Q: What is the target, and which sequences do we start from?
Target, a cytosolic fatty-acid binding protein domain from Pieridae butterflies: MDFLGKIYKLDRSENFEEFLASLNLPEDKIAQIKIKTSQTLTKEGDNYVLTTILPDGKKEMKFQSGVEFDEKVSPEVTAKTTFTVSGNKVTQKQTFDDGKTINYVREFTADTLKVTLTSSFWDGTAVRYYVAE
Starting binder, a nanobody: QVQLVESGGGLVQAGGSLRLSCAASGITVSKYYMAWYRQDPGKQRALVARINDSGIIKYDDSVKGRFTISRDNAKNTVHLQMNSLKPEDTAVYYCNARTFLFLLSYWGQGTQVTVSS

In silico complex, binder last:
Amino acid sequence: MDFLGKIYKLDRSENFEEFLASLNLPEDKIAQIKIKTSQTLTKEGDNYVLTTILPDGKKEMKFQSGVEFDEKVSPEVTAKTTFTVSGNKVTQKQTFDDGKTINYVREFTADTLKVTLTSSFWDGTAVRYYVAE
Amino acid sequence: QVQLVESGGGLVQAGGSLRLSCAASGITVSKYYMAWYRQDPGKQRALVARINDSGIIKYDDSVKGRFTISRDNAKNTVHLQMNSLKPEDTAVYYCNARTFLFLLSYWGQGTQVTVSS
Repeated sequence: MDFLGKIYKLDRSENFEEFLASLNLPEDKIAQIKIKTSQTLTKEGDNYVLTTILPDGKKEMKFQSGVEFDEKVSPEVTAKTTFTVSGNKVTQKQTFDDGKTINYVREFTADTLKVTLTSSFWDGTAVRYYVAE
Repeated sequence: QVQLVESGGGLVQAGGSLRLSCAASGITVSKYYMAWYRQDPGKQRALVARINDSGIIKYDDSVKGRFTISRDNAKNTVHLQMNSLKPEDTAVYYCNARTFLFLLSYWGQGTQVTVSS
């Protein structure tokens, strides 16, 4: 898998601002969420680590394919989250305690990462495009 | 500027009822997760009841069947009807508003509920 361990840097997005608007967030919080990030996926045996690289740190999510875990989305909100790895395609489903869901489809190539975002509460589709460093 | 103002607390005998109100300004209650929390001395605030932006309601098990959360969108208020009150319901009750992902969280000043035996 030639995509493992590569750093993919956010390049552009489609409909992401419309998705953020569906969350009823104030403008200053929208600006905070739109900061540029990078992602990298690593593997040790059956364990995967998805690392989100931020300007002032990093956030790591450790998972096994198909195994549900508690993902702390924010200090007050936890999702039941399952990642599924199939070849170069990694899906992530977040389910919240009120029944809302968010789905992410990550499609890796040697040079690109495409993240497609859908949800139970917004009828659009958002896409984020990343380029390998 | 967001304000949440609680009212309707007070002293009541066990078995009695109270209705708490939360008047909101600076937000539209129908677009937020609105909730009531309680705080006991020396403890962290605990969720009592929550109504989400689609009207889905969650109650703490200890109040289910006795308390009812409701939302009046025209008056931009949230209520907690508290029936069959017990001494253990004695606490400060807080109105809370947050978005789905909680990137913002607003709190009222609290209202005291005291249930005498």

A: Proteins of this family carry fatty acids inside cells. Residues in both chains are numbered sequentially from the first one shown.

Q: What does the binding site look like?

A: It mixes greasy and charged surface. The target's L23, F96, I102 and F121 offer hydrophobic contact, with L25 and P26 nearby, while its E76, D97, D98 and K100 carry charge. In the starting model, the binder's R50 and K58 form salt bridges with the target's D97, and its D53 pairs with K100. The binder's CDR3, residues 99 to 104, covers much of the greasy part. Whether a swap strengthens, weakens or preserves binding is judged by computation, as are the structures; nothing here is measured.

Q: The first variant makes two swaps in CDR3: T to I at position 99 and F to L at position 100. What happens?

A: In the start, the binder's T99 rests on the target's L25, and F100 touches L23, F96, K100, I102 and F121. The variant underperforms the start in silico, so the start is kept. I99 now reaches the target's L23 as well as L25, but L100 keeps only F96, K100 and F121. The binder's R98 gains V77. Lost hydrophobic contact at 100 may contribute, but the two swaps aren't separated.

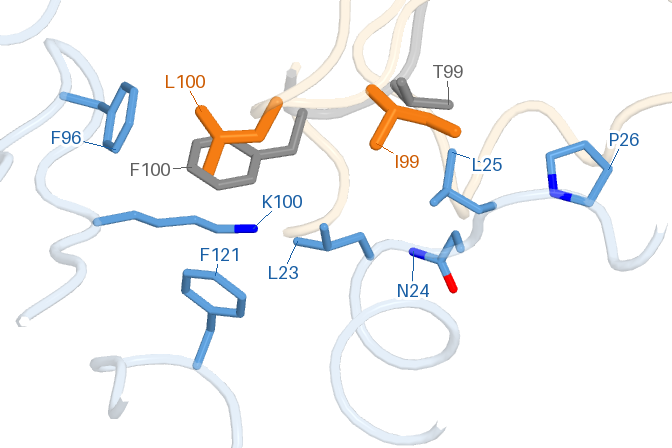
T99I and F100L near the target's L23, L25, F96, K100 and F121, with old side chains gray, new ones orange and target residues blue. These views use one predicted model apiece and draw its polar contacts as dashes; the description keeps to bonds found in a majority of the models.

Q: Next, from the start again, Y to V at position 33, in CDR1?

A: The binder's Y33 hydrogen-bonds to the target's D98 and K100 and also lies against D98. With V there, the variant underperforms by a wide margin in silico, and the start stays the best design so far. The model finds no dependable placement for the binder. As this is a lone swap, the loss points to Y33 itself: valine cannot make its side-chain hydrogen bonds, a likely reason.

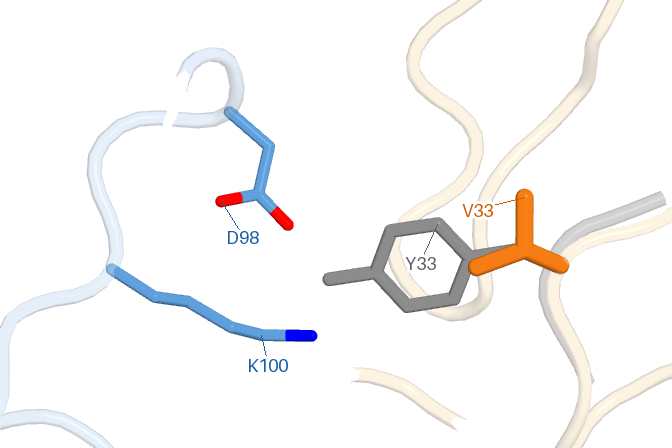
Y33V beside the target's D98 and K100.

Q: What about I to K at position 56, in CDR2, together with F to D at position 100?

A: The binder's I56 only grazes the target's D98, whereas F100 sits among L23, F96, K100, I102 and F121. In silico, this variant falls far short of the start, which is carried forward. No trustworthy interface is predicted. A charged aspartate probably suits the greasy residues around 100 poorly, though K56 changes too and its share is unknown.

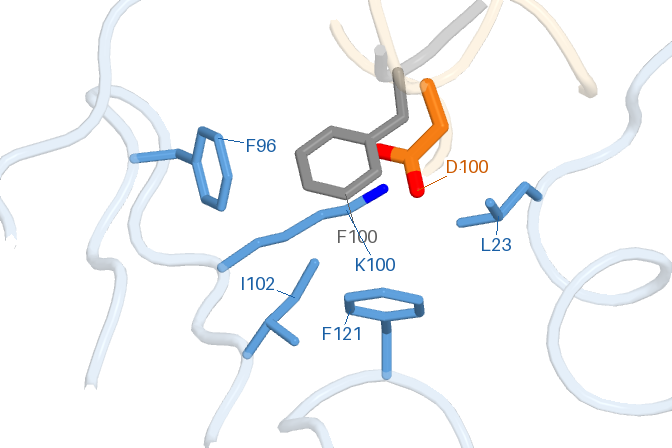
F100D, laid onto the earlier design's pose, near the target's L23, F96, K100, I102 and F121.

Q: And three swaps at once: N to A at position 52, F to Q at 100 and L to G at 101?

A: The binder's N52 hydrogen-bonds to the target's D98. F100 fills the hydrophobic patch, and L101 touches F96 while its backbone hydrogen-bonds to S74. The variant strongly underperforms in silico, leaving the start in place, and its docking is unreliable. Together the swaps remove much greasy side chain, a plausible cause, but no single one can be blamed.

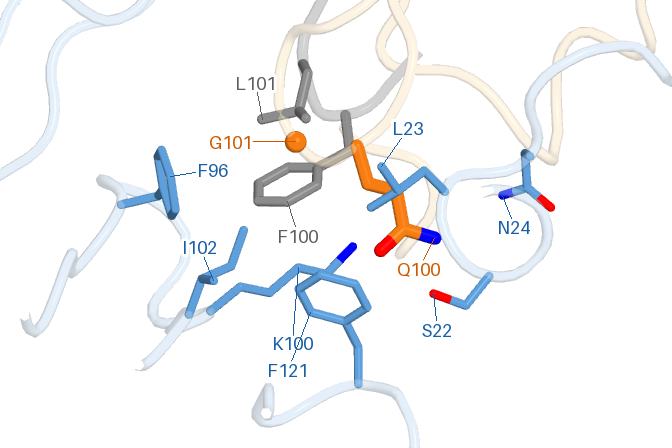
F100Q and L101G near the target's L23, F96, K100, I102 and F121.

Q: Y to L at position 33 plus F to P at position 100?

A: These are the binder's polar link to the target's D98 and K100 and its aromatic contact with L23, F96, K100, I102 and F121. The start outperforms this variant by a large margin in silico and remains the reference. The predicted complex loses its definition. L33 cannot replace tyrosine's side-chain hydrogen bonds, which may matter here, but P100 could be equally harmful.

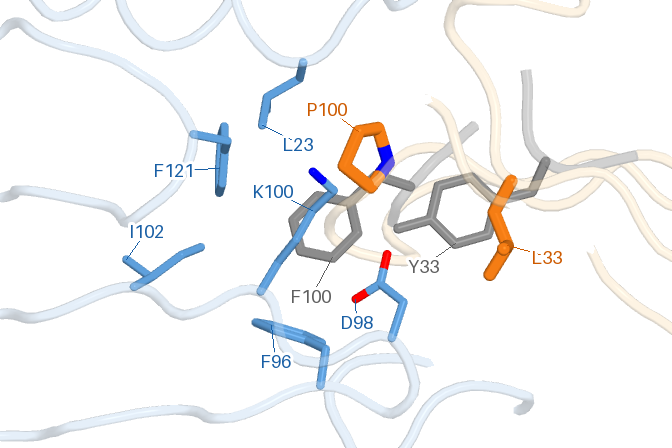
Y33L and F100P near the target's L23, F96, D98, K100 and F121.

Q: Now N to S at position 52, L to Y at 101 and F to E at 102?

A: The binder's N52 bonds to the target's D98, L101 touches F96 and bonds to S74 through its backbone, and F102 lies on E76 and V77. This variant also underperforms heavily in silico, so the start goes forward. It has no credible predicted pose. Placing E102 near the target's E76 risks like-charge repulsion, one possible reason among three simultaneous changes.

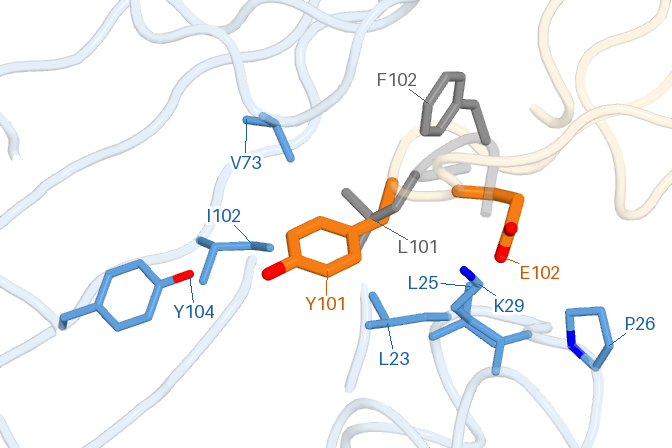
L101Y and F102E near the target's L23, L25, K29, V73 and I102.

Q: T to I at position 28, in CDR1, with F to L at position 100?

A: The binder's T28 has no steady contact with the target; F100 has the broad hydrophobic contact already described. This variant outperforms the start in silico and becomes the best design so far. I28 still touches nothing steadily, while L100 keeps L23, F96, K100 and F121 but loses I102. The binder's Y32 side chain gains a hydrogen bond to the backbone of the target's N24. Leucine is still greasy enough for this patch, it seems, but the gain can't be assigned to either swap.

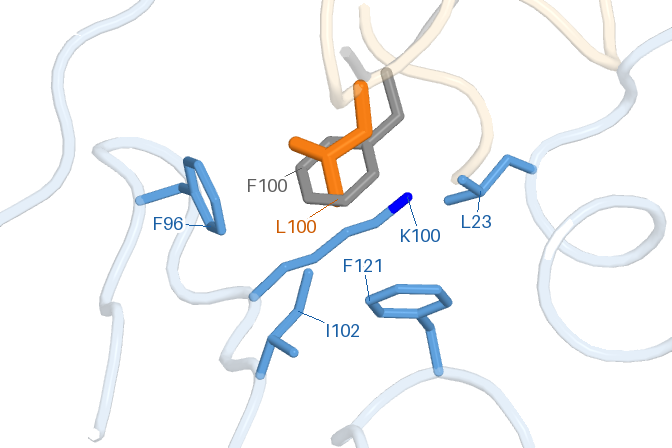
F100L near the target's L23, F96, K100, I102 and F121.

Q: Building on that design, Y to G at position 33, L to I at 103 and L to W at 104?

A: Here the binder's Y33 bonds to the target's D98 and K100, L103 touches the target's I33, and L104 touches L25, P26 and K29. In silico the variant underperforms badly, and the best design so far is unchanged. The model cannot place it with confidence. G33 has no side chain to replace tyrosine's contacts, a likely factor; the effects of I103 and W104 remain unresolved.

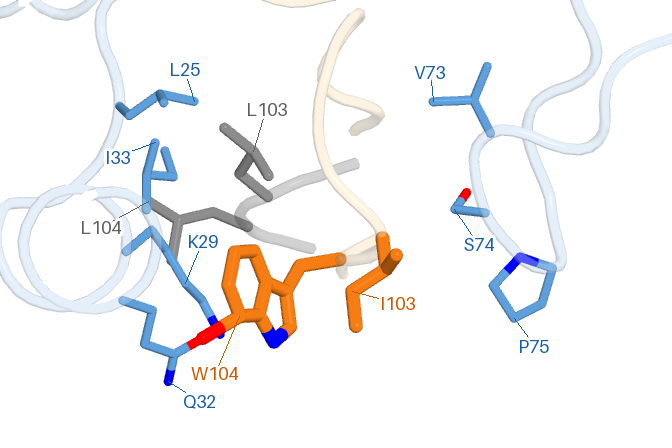
L103I and L104W near the target's L25, K29, I33, V73 and S74.

Q: N to I at position 52 with L to T at position 100?

A: The binder's N52 hydrogen-bonds to the target's D98, and L100 rests on L23, F96, K100 and F121. The variant does far worse than the best design so far in silico and is dropped. Its predicted interface is not dependable. I52 cannot make a side-chain hydrogen bond, and T100 is smaller and more polar than leucine; either could plausibly hurt.

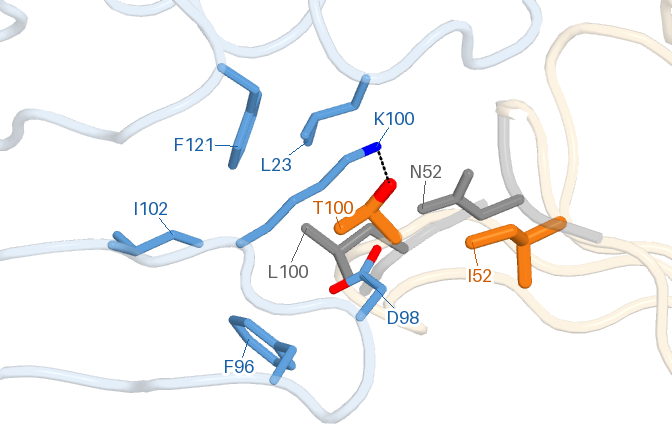
N52I and L100T near the target's L23, F96, D98, K100 and F121.

Q: A single swap, I to V at position 56?

A: The binder's I56 makes only marginal contact with the target's D98. The variant performs on a par with the best design so far in silico, and the version with I56 is retained. V56 is just as marginal. Elsewhere, the binder's F102 gains V77 while Y32 loses its bond to N24's backbone. Valine and isoleucine are similar greasy side chains, which fits the small effect.

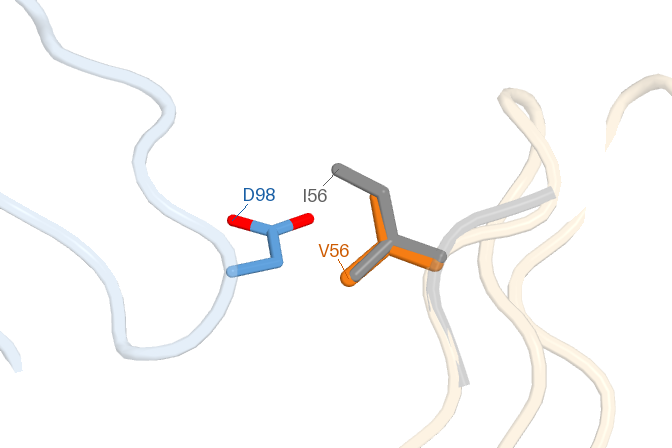
I56V beside the target's D98.

Q: The same I to V swap at position 56, now with F to D at 102 and S to A at 105?

A: The binder's I56 grazes the target's D98, F102 grazes S74, and S105 has no steady contact. This variant outperforms in silico and becomes the best design so far. V56 and D102 now make firmer contact with D98 and S74. The binder's Y37 hydrogen-bonds to E76 and L47 touches it, while Y33 trades D98 and K100 for V77. Since I56V alone is neutral, the gain probably needs one or both of the other swaps; a polar aspartate plausibly suits S74.

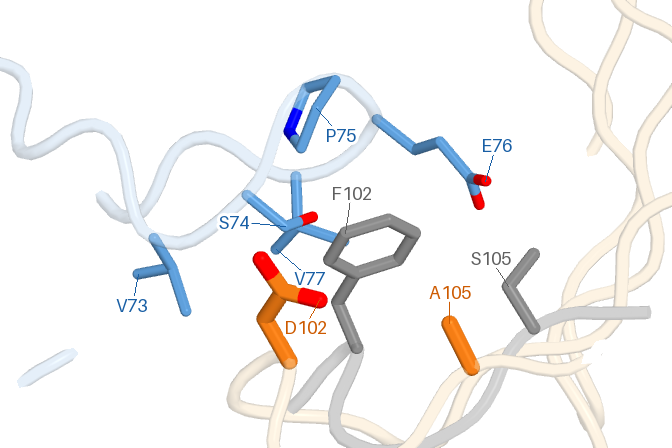
F102D and S105A near the target's V73, S74, E76 and V77.

Q: From there, Y to I at position 32 and L to Y at position 100?

A: The binder's Y32 side chain bonds to the backbone of the target's N24, and L100 touches L23, F96 and F121. The variant underperforms by a large margin in silico, so its parent is kept. No reliable pose emerges. I32 cannot make that side-chain hydrogen bond, a possible cause, though Y100 also puts a polar hydroxyl into a greasy area.

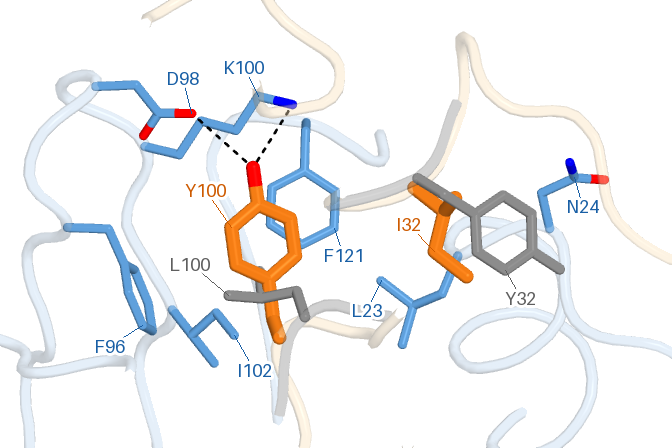
Y32I and L100Y near the target's L23, N24, F96, I102 and F121.

Q: N to S at position 52, this time alone?

A: The binder's N52 hydrogen-bonds to the target's D98. The variant outperforms in silico and is the new best design so far. S52 touches D98 without that bond, while the binder's Y33 regains its hydrogen bonds to D98 and K100. Lost are Y33's contact with V77, L47's with E76, and R50's bond to E76's backbone. Serine's smaller size may help accommodate Y33, but that is only an inference.

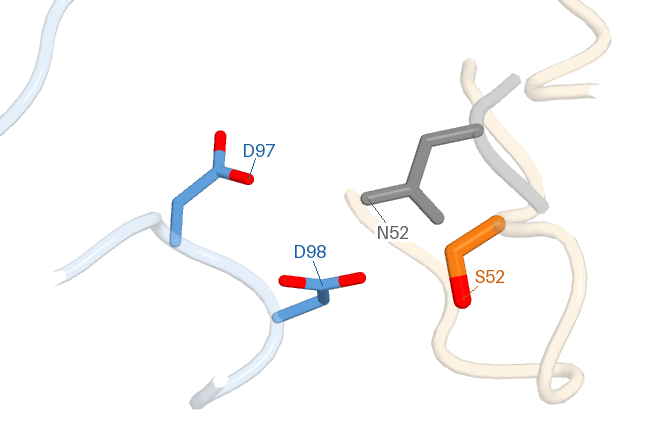
N52S beside the target's D97 and D98.

Q: R to H at position 50 and T to F at position 99?

A: The binder's R50 forms a salt bridge with the target's D97, and T99 touches L25. This variant falls well behind in silico, and the design with S52 stays in front. The interface can't be modelled convincingly. Histidine is less reliably positive than arginine, so a weaker pairing with D97 is a reasonable suspicion, but bulky F99 may also contribute.

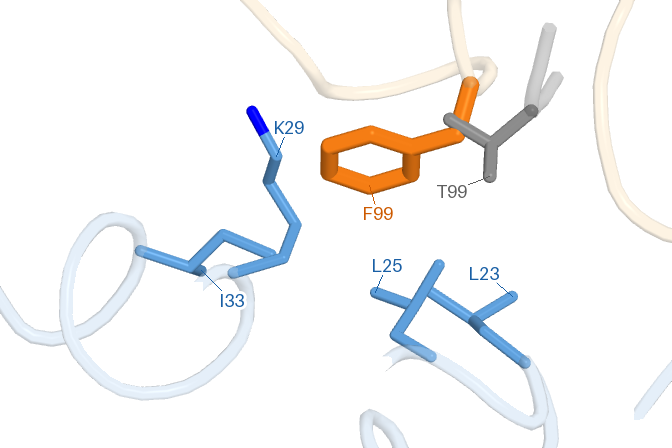
T99F near the target's L23, L25, K29 and I33.

Q: And Y to N at position 33, D to G at 53 and L to H at 101?

A: The binder's Y33 bonds to the target's D98 and K100. D53 pairs with K100 despite lying near like-charged D98, and L101 touches L23, V73, F96 and I102. The variant underperforms severely in silico and is not adopted. Confidence in its pose is lost. G53 removes the charge that pairs with K100, a likely cost, but the three effects can't be separated.

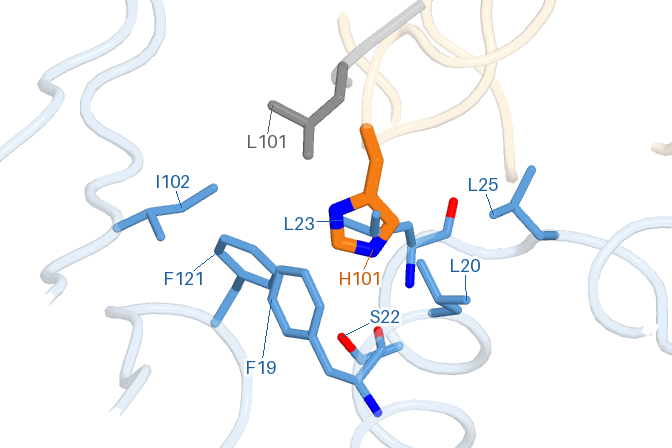
L101H, laid onto the earlier design's pose, near the target's L20, L23, L25, I102 and F121.

Q: Which design is best overall?

A: The one reached with N52S, which also carries T28I, I56V, F100L, F102D and S105A. It outperforms the start by a wide margin in silico, with a confidently predicted interface.
Final binder: QVQLVESGGGLVQAGGSLRLSCAASGIIVSKYYMAWYRQDPGKQRALVARISDSGVIKYDDSVKGRFTISRDNAKNTVHLQMNSLKPEDTAVYYCNARTLLDLLAYWGQGTQVTVSS

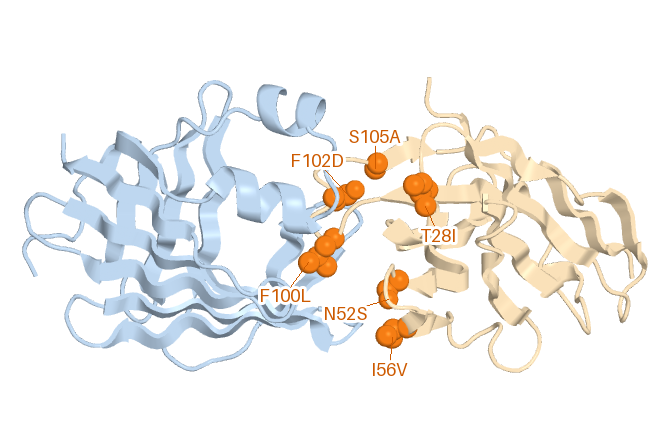
The whole final complex, with the target pale blue, the binder pale orange and side chains that differ from the start as orange spheres.

Q: So what does this target want from a binder?

A: The predictions favor a greasy CDR3 framed by well-placed polar and charged residues. Keep tyrosine at 33 for the target's D98 and K100: V alone fails there, and L, G and N fail in combinations. Keep positive charge at 50 and 58 for D97, and negative charge at 53 for K100, although 58 is never varied and 50 and 53 change only alongside other positions.

At 100, leucine suits the patch around L23, F96 and F121; D, Q, P, T and Y all appear in failed combinations, so they are risky rather than individually condemned. Leucine at 101 also looks worth keeping, since G, Y and H fare badly in company. Leucines at 103 and 104 serve the L25, P26 and K29 area, with alternatives barely explored. At 99, small threonine is the safer choice, as I and F occur only in losing combinations.

At 52, serine is favored by a clean single swap, while A and I remain doubtful. At 102, aspartate near S74 belongs to a winning combination, but glutamate belongs to a losing one, so negative charge alone is no guarantee. At 56, valine and isoleucine are nearly interchangeable. Above all, avoid giving up Y33, and be wary of polar or charged side chains in the greasy patch.